# Substitutions in an antibody Fv modeled against a DUF6497 family protein

The target is a DUF6497 family protein from uncultured Pelagimonas sp., possibly a single domain of it.

Target sequence: MALGAANASAEEPVEVPSGLDVVFHDWLDDQGAHRFRFIAPEIGQGGKQFDDVVDDMAHLCDQFVLPQLEIQELQASQVVISLMAEPVDFGEMAPGVTQFFESYSVENGLCIWELF

Starting Fv, numbered sequentially along each chain: VH: DVQLQESGPSLVKPSQTLSLTCSVTGDSVSSGYWSWIRKFPGNRLEYMGFVRYDGQTVYNPSLKSRISITRDTSKNQYYLDLNSVTTEDTATYYCANGNLDYWGQGTLVTVSA VL: DIVLTQSPATLSVTPGNSVSLSCRASQSIGYKLHWYQQKSHESPRLLIKYANMLESGIPSRFSGSGSGTDFTLSINSVETEDFGMYFCQQNLRFPWTFGGGTKLEIK

Predicted complex (target, then binder):
Amino acid sequence: MALGAANASAEEPVEVPSGLDVVFHDWLDDQGAHRFRFIAPEIGQGGKQFDDVVDDMAHLCDQFVLPQLEIQELQASQVVISLMAEPVDFGEMAPGVTQFFESYSVENGLCIWELF
Amino acid sequence: DVQLQESGPSLVKPSQTLSLTCSVTGDSVSSGYWSWIRKFPGNRLEYMGFVRYDGQTVYNPSLKSRISITRDTSKNQYYLDLNSVTTEDTATYYCANGNLDYWGQGTLVTVSA
Amino acid sequence: DIVLTQSPATLSVTPGNSVSLSCRASQSIGYKLHWYQQKSHESPRLLIKYANMLESGIPSRFSGSGSGTDFTLSINSVETEDFGMYFCQQNLRFPWTFGGGTKLEIK
């Protein structure tokens, strides 16, 4: 469990626009990018695809991550949201596990969908 | 300085596939996001979709069964294919980067028998 | 889909006067509202992102305000180069949508 999840517990359900079942997994500082990882068992073949969840990832940045960064009194310039069909250890290859991700910059307390 | 330029036919017959190319200079299609937008007669703009640097795509649901956005990183180009067109697909088509701050000049495509 | 309604459809102004353009969303979009200018025979140009963040290179006479459902683009002391179409656009919920535009023209 990453230290950055002190006020957001692992296994906490999180509501997203698509209605997808999403549970917070952990949070990592990866060389200045704050990675927030969530479990979403229904993504992948036969389920939700990347374009079905693009709004969910943006929502998680705005409604889960920004409050968490404020609680931890952390400044961030980049946030990465990851959805994993099942838990994967960070940095390990998991070729049979669907993972989707998206990056956001943080300016003036807003998640900005642009990679600049 | 980023520049985008659309190219392709200006006239397409109904039921055919509309195919356009966007040529990008000053940035790489292997990074960032690359969009297609169209403007109908009467000034209505429609966001069609994007392709991400890793090949992931997101399409407007109204077009999802007919649209394909692809890229060729060696040519630094990305493409729009719109299948089974009708006269309602007549529009000016723009390519643009992901945050829509750089746009091509636009190309008018007319769908007519 | 989130509908953006711009008003007025046409706004006539004498250069040197100030104007405000309205964009209303069919549901709350927070601050995820962007403004574009499109002059005749040109492509759209981004003016303001996220309701009130002025894009680099855009004159300071342009400003944006609002949140939720009601947004305003303001142009202080309109110059002749400002005439053209103005569009709002939201990126809270896919598909991203544009407003119908406001034409700013010389009075």

All structures and effects described here are computed predictions, plausible but unverified by experiment.

1. The first mutant models R to N at heavy-chain position 52, which appears to impair predicted binding relative to the starting design, the initial reference. In CDR-H2, R52 forms a salt bridge with target E102, hydrogen-bonds to the backbone of target F101, and lies against target F50 and F101. The mutant cannot be placed reliably on the target, probably because the short, neutral asparagine lacks both the reach and the charge for this role.

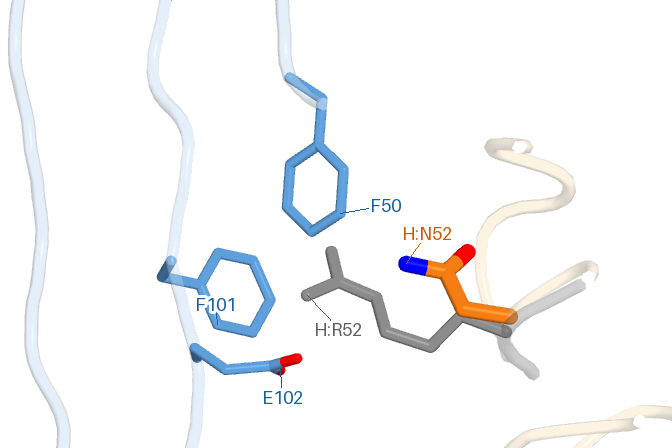
R to N at heavy-chain position 52 beside target F50, F101 and E102, with the old side chain in gray, the new one in orange and target residues in blue. Here and below, any dashes link polar atoms that lie close in one sampled model; the text follows the consensus of the predictions, so the two can differ.

2. Predicted affinity after L to E at light-chain position 92 is improved. This CDR-L3 residue only grazes target D55 in either form, so its own contacts do not explain the gain. Elsewhere, the backbone of heavy-chain Y59 gains a hydrogen bond to target D51 and light-chain N91 meets target F116, while heavy-chain V58 and light-chain R93 loosen from target D51 and P17, respectively. This mutant becomes the reference.

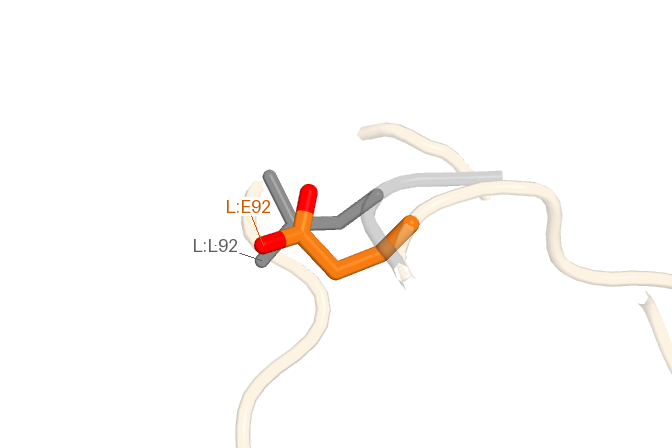
L to E at light-chain position 92, with no target residue near enough to be drawn.

3. With N to T at light-chain position 91, computed affinity increases relative to the reference. Both residues rest against target F116. Threonine is less polar and carries a methyl group, which may make it a better neighbor for an aromatic ring. T91 is carried forward.

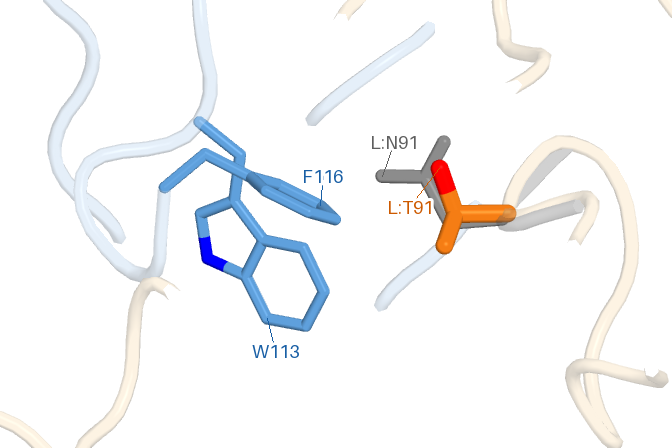
N to T at light-chain position 91, with target W113 and F116.

4. For R to Q at light-chain position 93 together with F to L at light-chain position 94, the predicted binding outlook is strongly negative. In the reference, R93 brushes target P17 and D55, and the backbone of F94 hydrogen-bonds to D55. The mutant yields no dependable bound arrangement. Removing a positive charge near an aspartate may contribute, but the effects of the two substitutions cannot be separated.

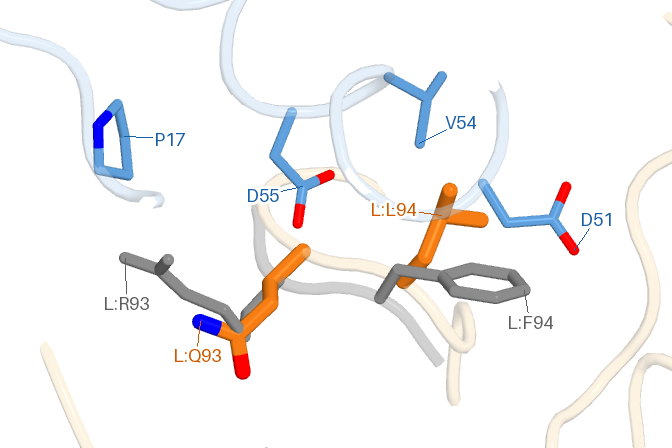
R to Q and F to L at light-chain positions 93 and 94, laid onto the reference pose, with target P17, D51, V54 and D55.

5. The modeled grip on the target loosens with A to F at light-chain position 51. Neither side chain at this CDR-L2 position makes lasting contact with the target. Light-chain Y31 gains a hydrogen bond to the target C111 backbone and light-chain F94 reaches target V54, but light-chain H34 and M53 lose their packing against target F116 and E107, respectively. The bulky ring may act indirectly, by displacing neighboring loops.

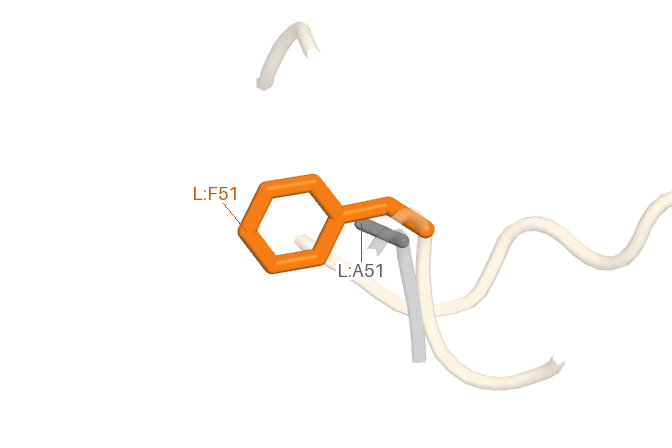
A to F at light-chain position 51, with no target residue within drawing range.

6. Modeled next is R to I at light-chain position 93, which appears to impair predicted binding severely. Isoleucine keeps only a marginal contact with target D55. Heavy-chain Y33 and Y53 part from target W113 and F101, respectively, and light-chain W96 from target V54, although light-chain Q89 and W96 find new packing at target F116 and L115. A branched hydrophobic residue may suit this acidic neighborhood poorly and unsettle the wider interface.

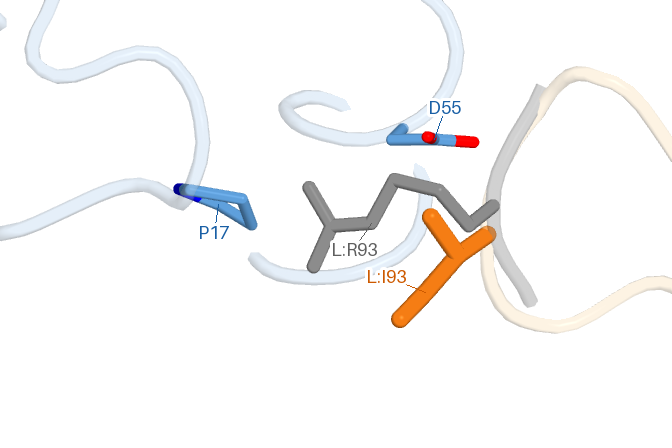
R to I at light-chain position 93, with target P17 and D55.

7. Expected affinity after E to F at light-chain position 92 and F to K at light-chain position 94 is improved. Position 92 still only grazes target D55. K94 keeps the backbone hydrogen bond to D55 and adds a salt bridge to target D51, a hydrogen bond to its backbone, and packing against target V54. Heavy-chain F50 and V58 also gain packing in this region, while heavy-chain K64 loses its bridge to D51 and some contact with target W113 and F116 lapses. Lysine plausibly suits a patch that mixes acidic and nonpolar groups, although neither substitution is tested alone. Both enter the reference.

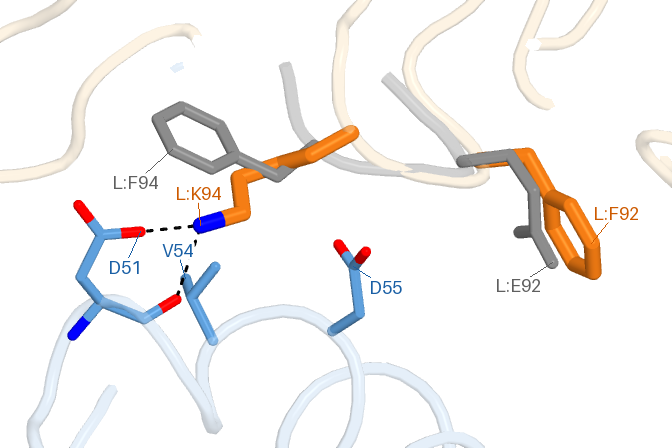
E to F and F to K at light-chain positions 92 and 94, with target D51, V54 and D55.

8. With G to Y at heavy-chain position 98 and H to W at light-chain position 34, computed affinity decreases relative to the reference. Glancing contacts become closer packing, heavy-chain Y98 against target L115 and light-chain W34 against target F116. However, light-chain Y31 loses its hydrogen bonds to target D62 and the C111 backbone, and light-chain Y50 leaves F116. The added bulk may crowd the target's C-terminal residues.

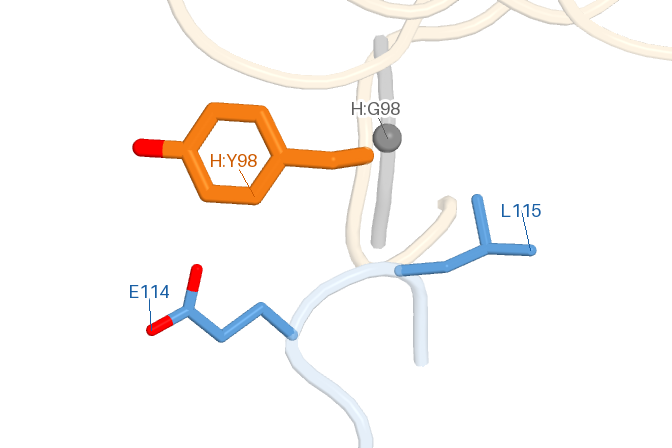
G to Y at heavy-chain position 98, with target E114 and L115.

9. For R to S at light-chain position 93, the binding outlook is likely neutral in the model, and the reference stands. R93 now lies against target P17 and D55, whereas serine merely skims D55. The arginine thus seems dispensable here. A small polar residue may be easier to accommodate than isoleucine, though the reference has also changed since that mutant.

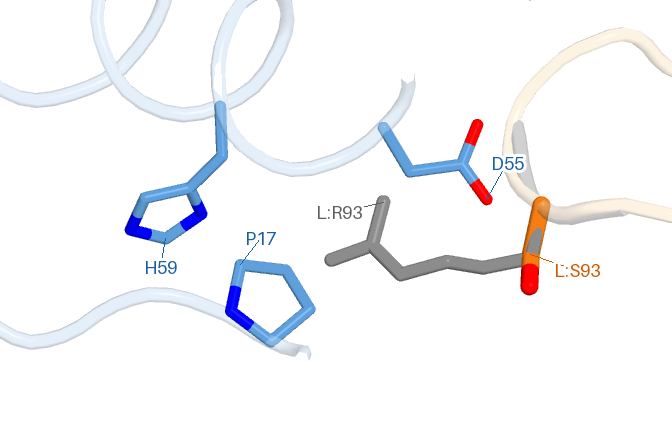
R to S at light-chain position 93, with target P17, D55 and H59.

10. The predicted grip neither tightens nor loosens appreciably with Y to H at heavy-chain position 59. Both residues hydrogen-bond to target D51 through their own backbone, which probably explains why the side chain matters little. The reference keeps Y59.

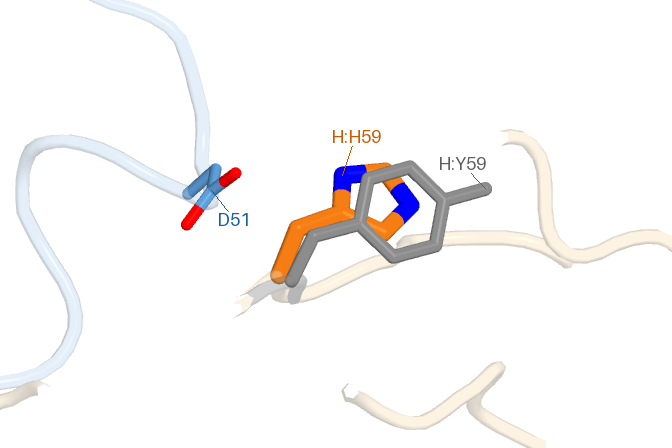
Y to H at heavy-chain position 59, with target D51.

11. The model here carries R to Y at heavy-chain position 52 and L to F at heavy-chain position 100, and predicted binding is greatly impaired. Heavy-chain Y52 lies against target F50, W113 and L115 and hydrogen-bonds to target E102, but the salt bridge and the bond to the target F101 backbone disappear. Heavy-chain Y33 also loses E102. Heavy-chain F100 contacts target F116, as the leucine does. Given the first mutant, loss of the arginine is the likelier cause, and new aromatic packing does not compensate.

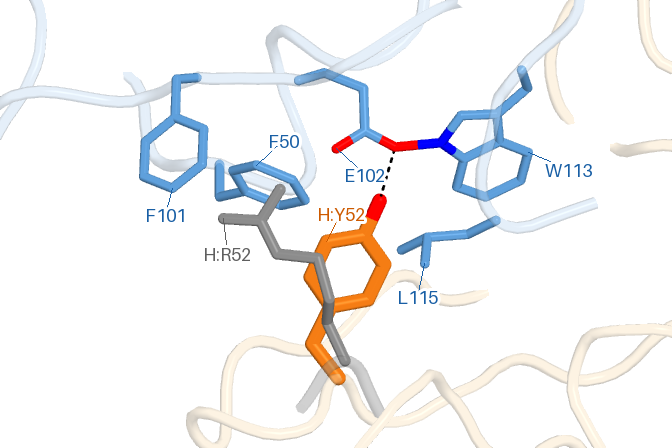
R to Y at heavy-chain position 52, with target F50, F101, E102, W113 and L115.

12. Predicted affinity after T to Y at heavy-chain position 57 is essentially unchanged. Either residue sits at the fringe of target F50 and D51, so the larger ring adds no firm contact. Heavy-chain V58 loses its packing with D51, and light-chain Y31 its hydrogen bonds to target D62 and C111, at no evident cost. Those bonds alone therefore seem not to decide the outcome. T57 is retained.

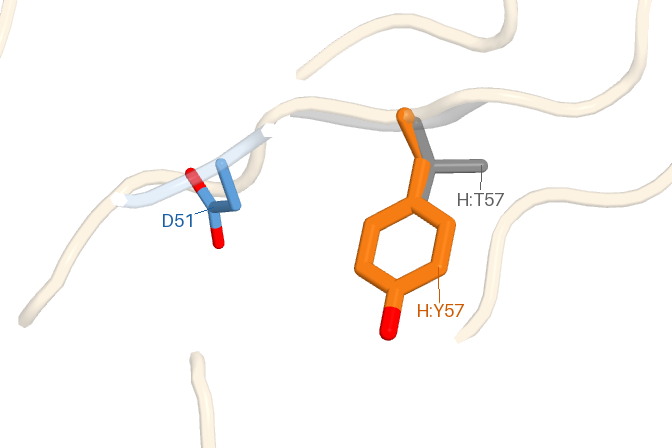
T to Y at heavy-chain position 57, with target D51.

13. With Y to E at light-chain position 50 and F to N at light-chain position 92, computed affinity falls below that of the reference. Y50, in CDR-L2, covers target I112 and F116 and hydrogen-bonds to the target W113 backbone. Glutamate retains only I112, and light-chain Y31 loses its bond to target D62. Position 92 remains peripheral, so the missing ring at position 50 is the more probable cause, perhaps compounded by placing a negative charge against an acidic target.

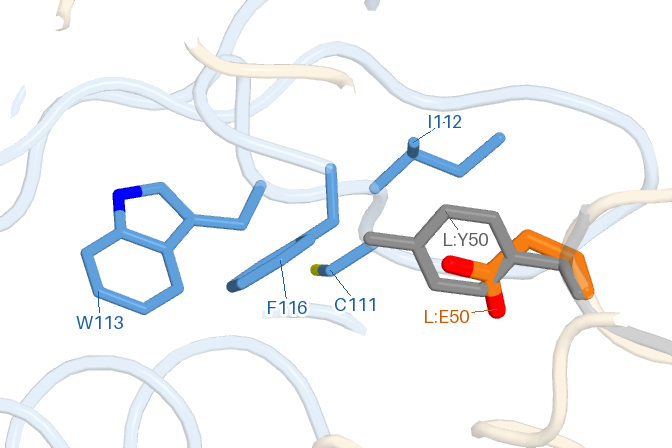
Y to E at light-chain position 50, with target C111, I112, W113 and F116.

14. For F to L at heavy-chain position 50 with R to W at light-chain position 93, the modeled binding outlook is negative. Heavy-chain F50 touches target F50, W113 and L115, whereas leucine reaches only L115. Light-chain W93 keeps target P17 and D55 and adds S18. Polar contacts form with target D51 and D55, but others lapse, including heavy-chain L100 against target F116. A thinner aromatic cluster could account for the decline, although the tryptophan may share responsibility.

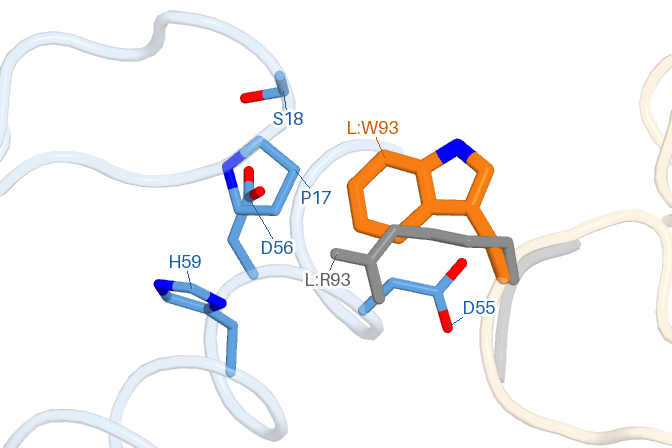
R to W at light-chain position 93, with target P17, S18, D55, D56 and H59.

15. The predicted grip loosens sharply with F to L at heavy-chain position 50 and Y to R at light-chain position 50. The leucine again keeps only target L115, and the arginine, like glutamate before it, keeps only target I112. The backbone hydrogen bond between heavy-chain N99 and L115 also breaks, and new contacts from heavy-chain Y33 to target W113 do not make up the loss. Since either charge at light-chain position 50 accompanies a decline, the tyrosine itself probably matters, though it is never replaced alone.

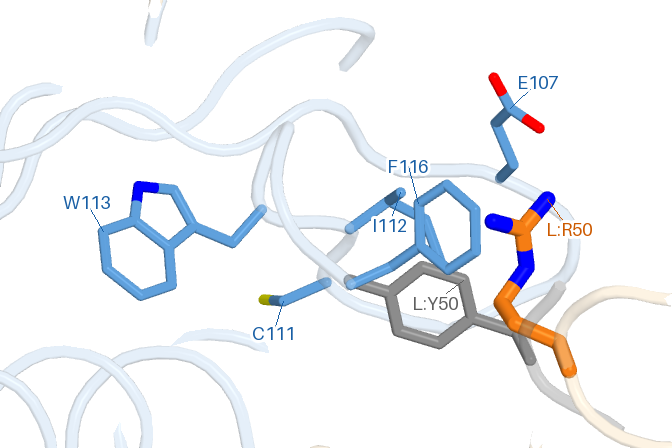
Y to R at light-chain position 50, with target E107, C111, I112, W113 and F116.

The best design is the seventh mutant, which differs from the start by N to T at light-chain position 91, L to F at 92 and F to K at 94. Its predicted binding is far better than that of the starting design, and its interface is modeled with confidence.

Final sequence: VH: DVQLQESGPSLVKPSQTLSLTCSVTGDSVSSGYWSWIRKFPGNRLEYMGFVRYDGQTVYNPSLKSRISITRDTSKNQYYLDLNSVTTEDTATYYCANGNLDYWGQGTLVTVSA VL: DIVLTQSPATLSVTPGNSVSLSCRASQSIGYKLHWYQQKSHESPRLLIKYANMLESGIPSRFSGSGSGTDFTLSINSVETEDFGMYFCQQTFRKPWTFGGGTKLEIK

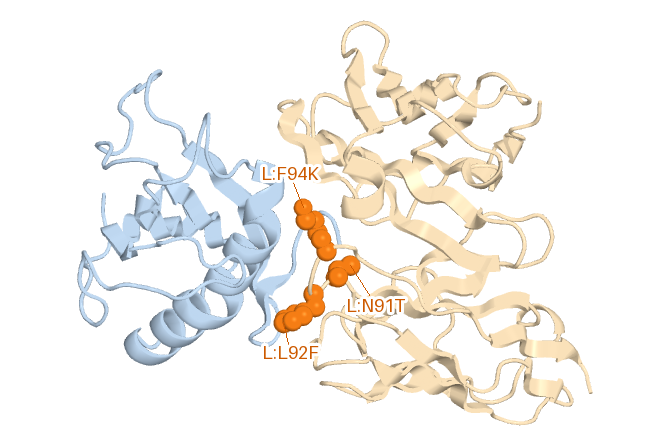
The final complex, with the target in pale blue, the binder in pale orange and side chains that differ from the start as orange spheres.

The predictions favor a binder that encloses the target's hydrophobic I112, W113, L115 and F116, together with its F50. This calls for aromatic residues at heavy-chain positions 33 and 50 and light-chain positions 50 and 96, with the compact light-chain T91 and heavy-chain L100 beside target F116. Around this core, the predictions favor long, positive side chains facing acidic target residues: above all heavy-chain R52 at E102, along with light-chain K94 at D51, supported by heavy-chain K64 at D52 and light-chain K32 at D62.

Heavy-chain positions 57 and 59 tolerate the aromatic replacements tried, and light-chain position 93 accepts serine. The predictions disfavor isoleucine at that position, phenylalanine at light-chain position 51, and any tested replacement of heavy-chain R52. On the less direct evidence of paired substitutions, they also disfavor losing the ring at position 50 of either chain and adding bulk at heavy-chain position 98 together with light-chain position 34.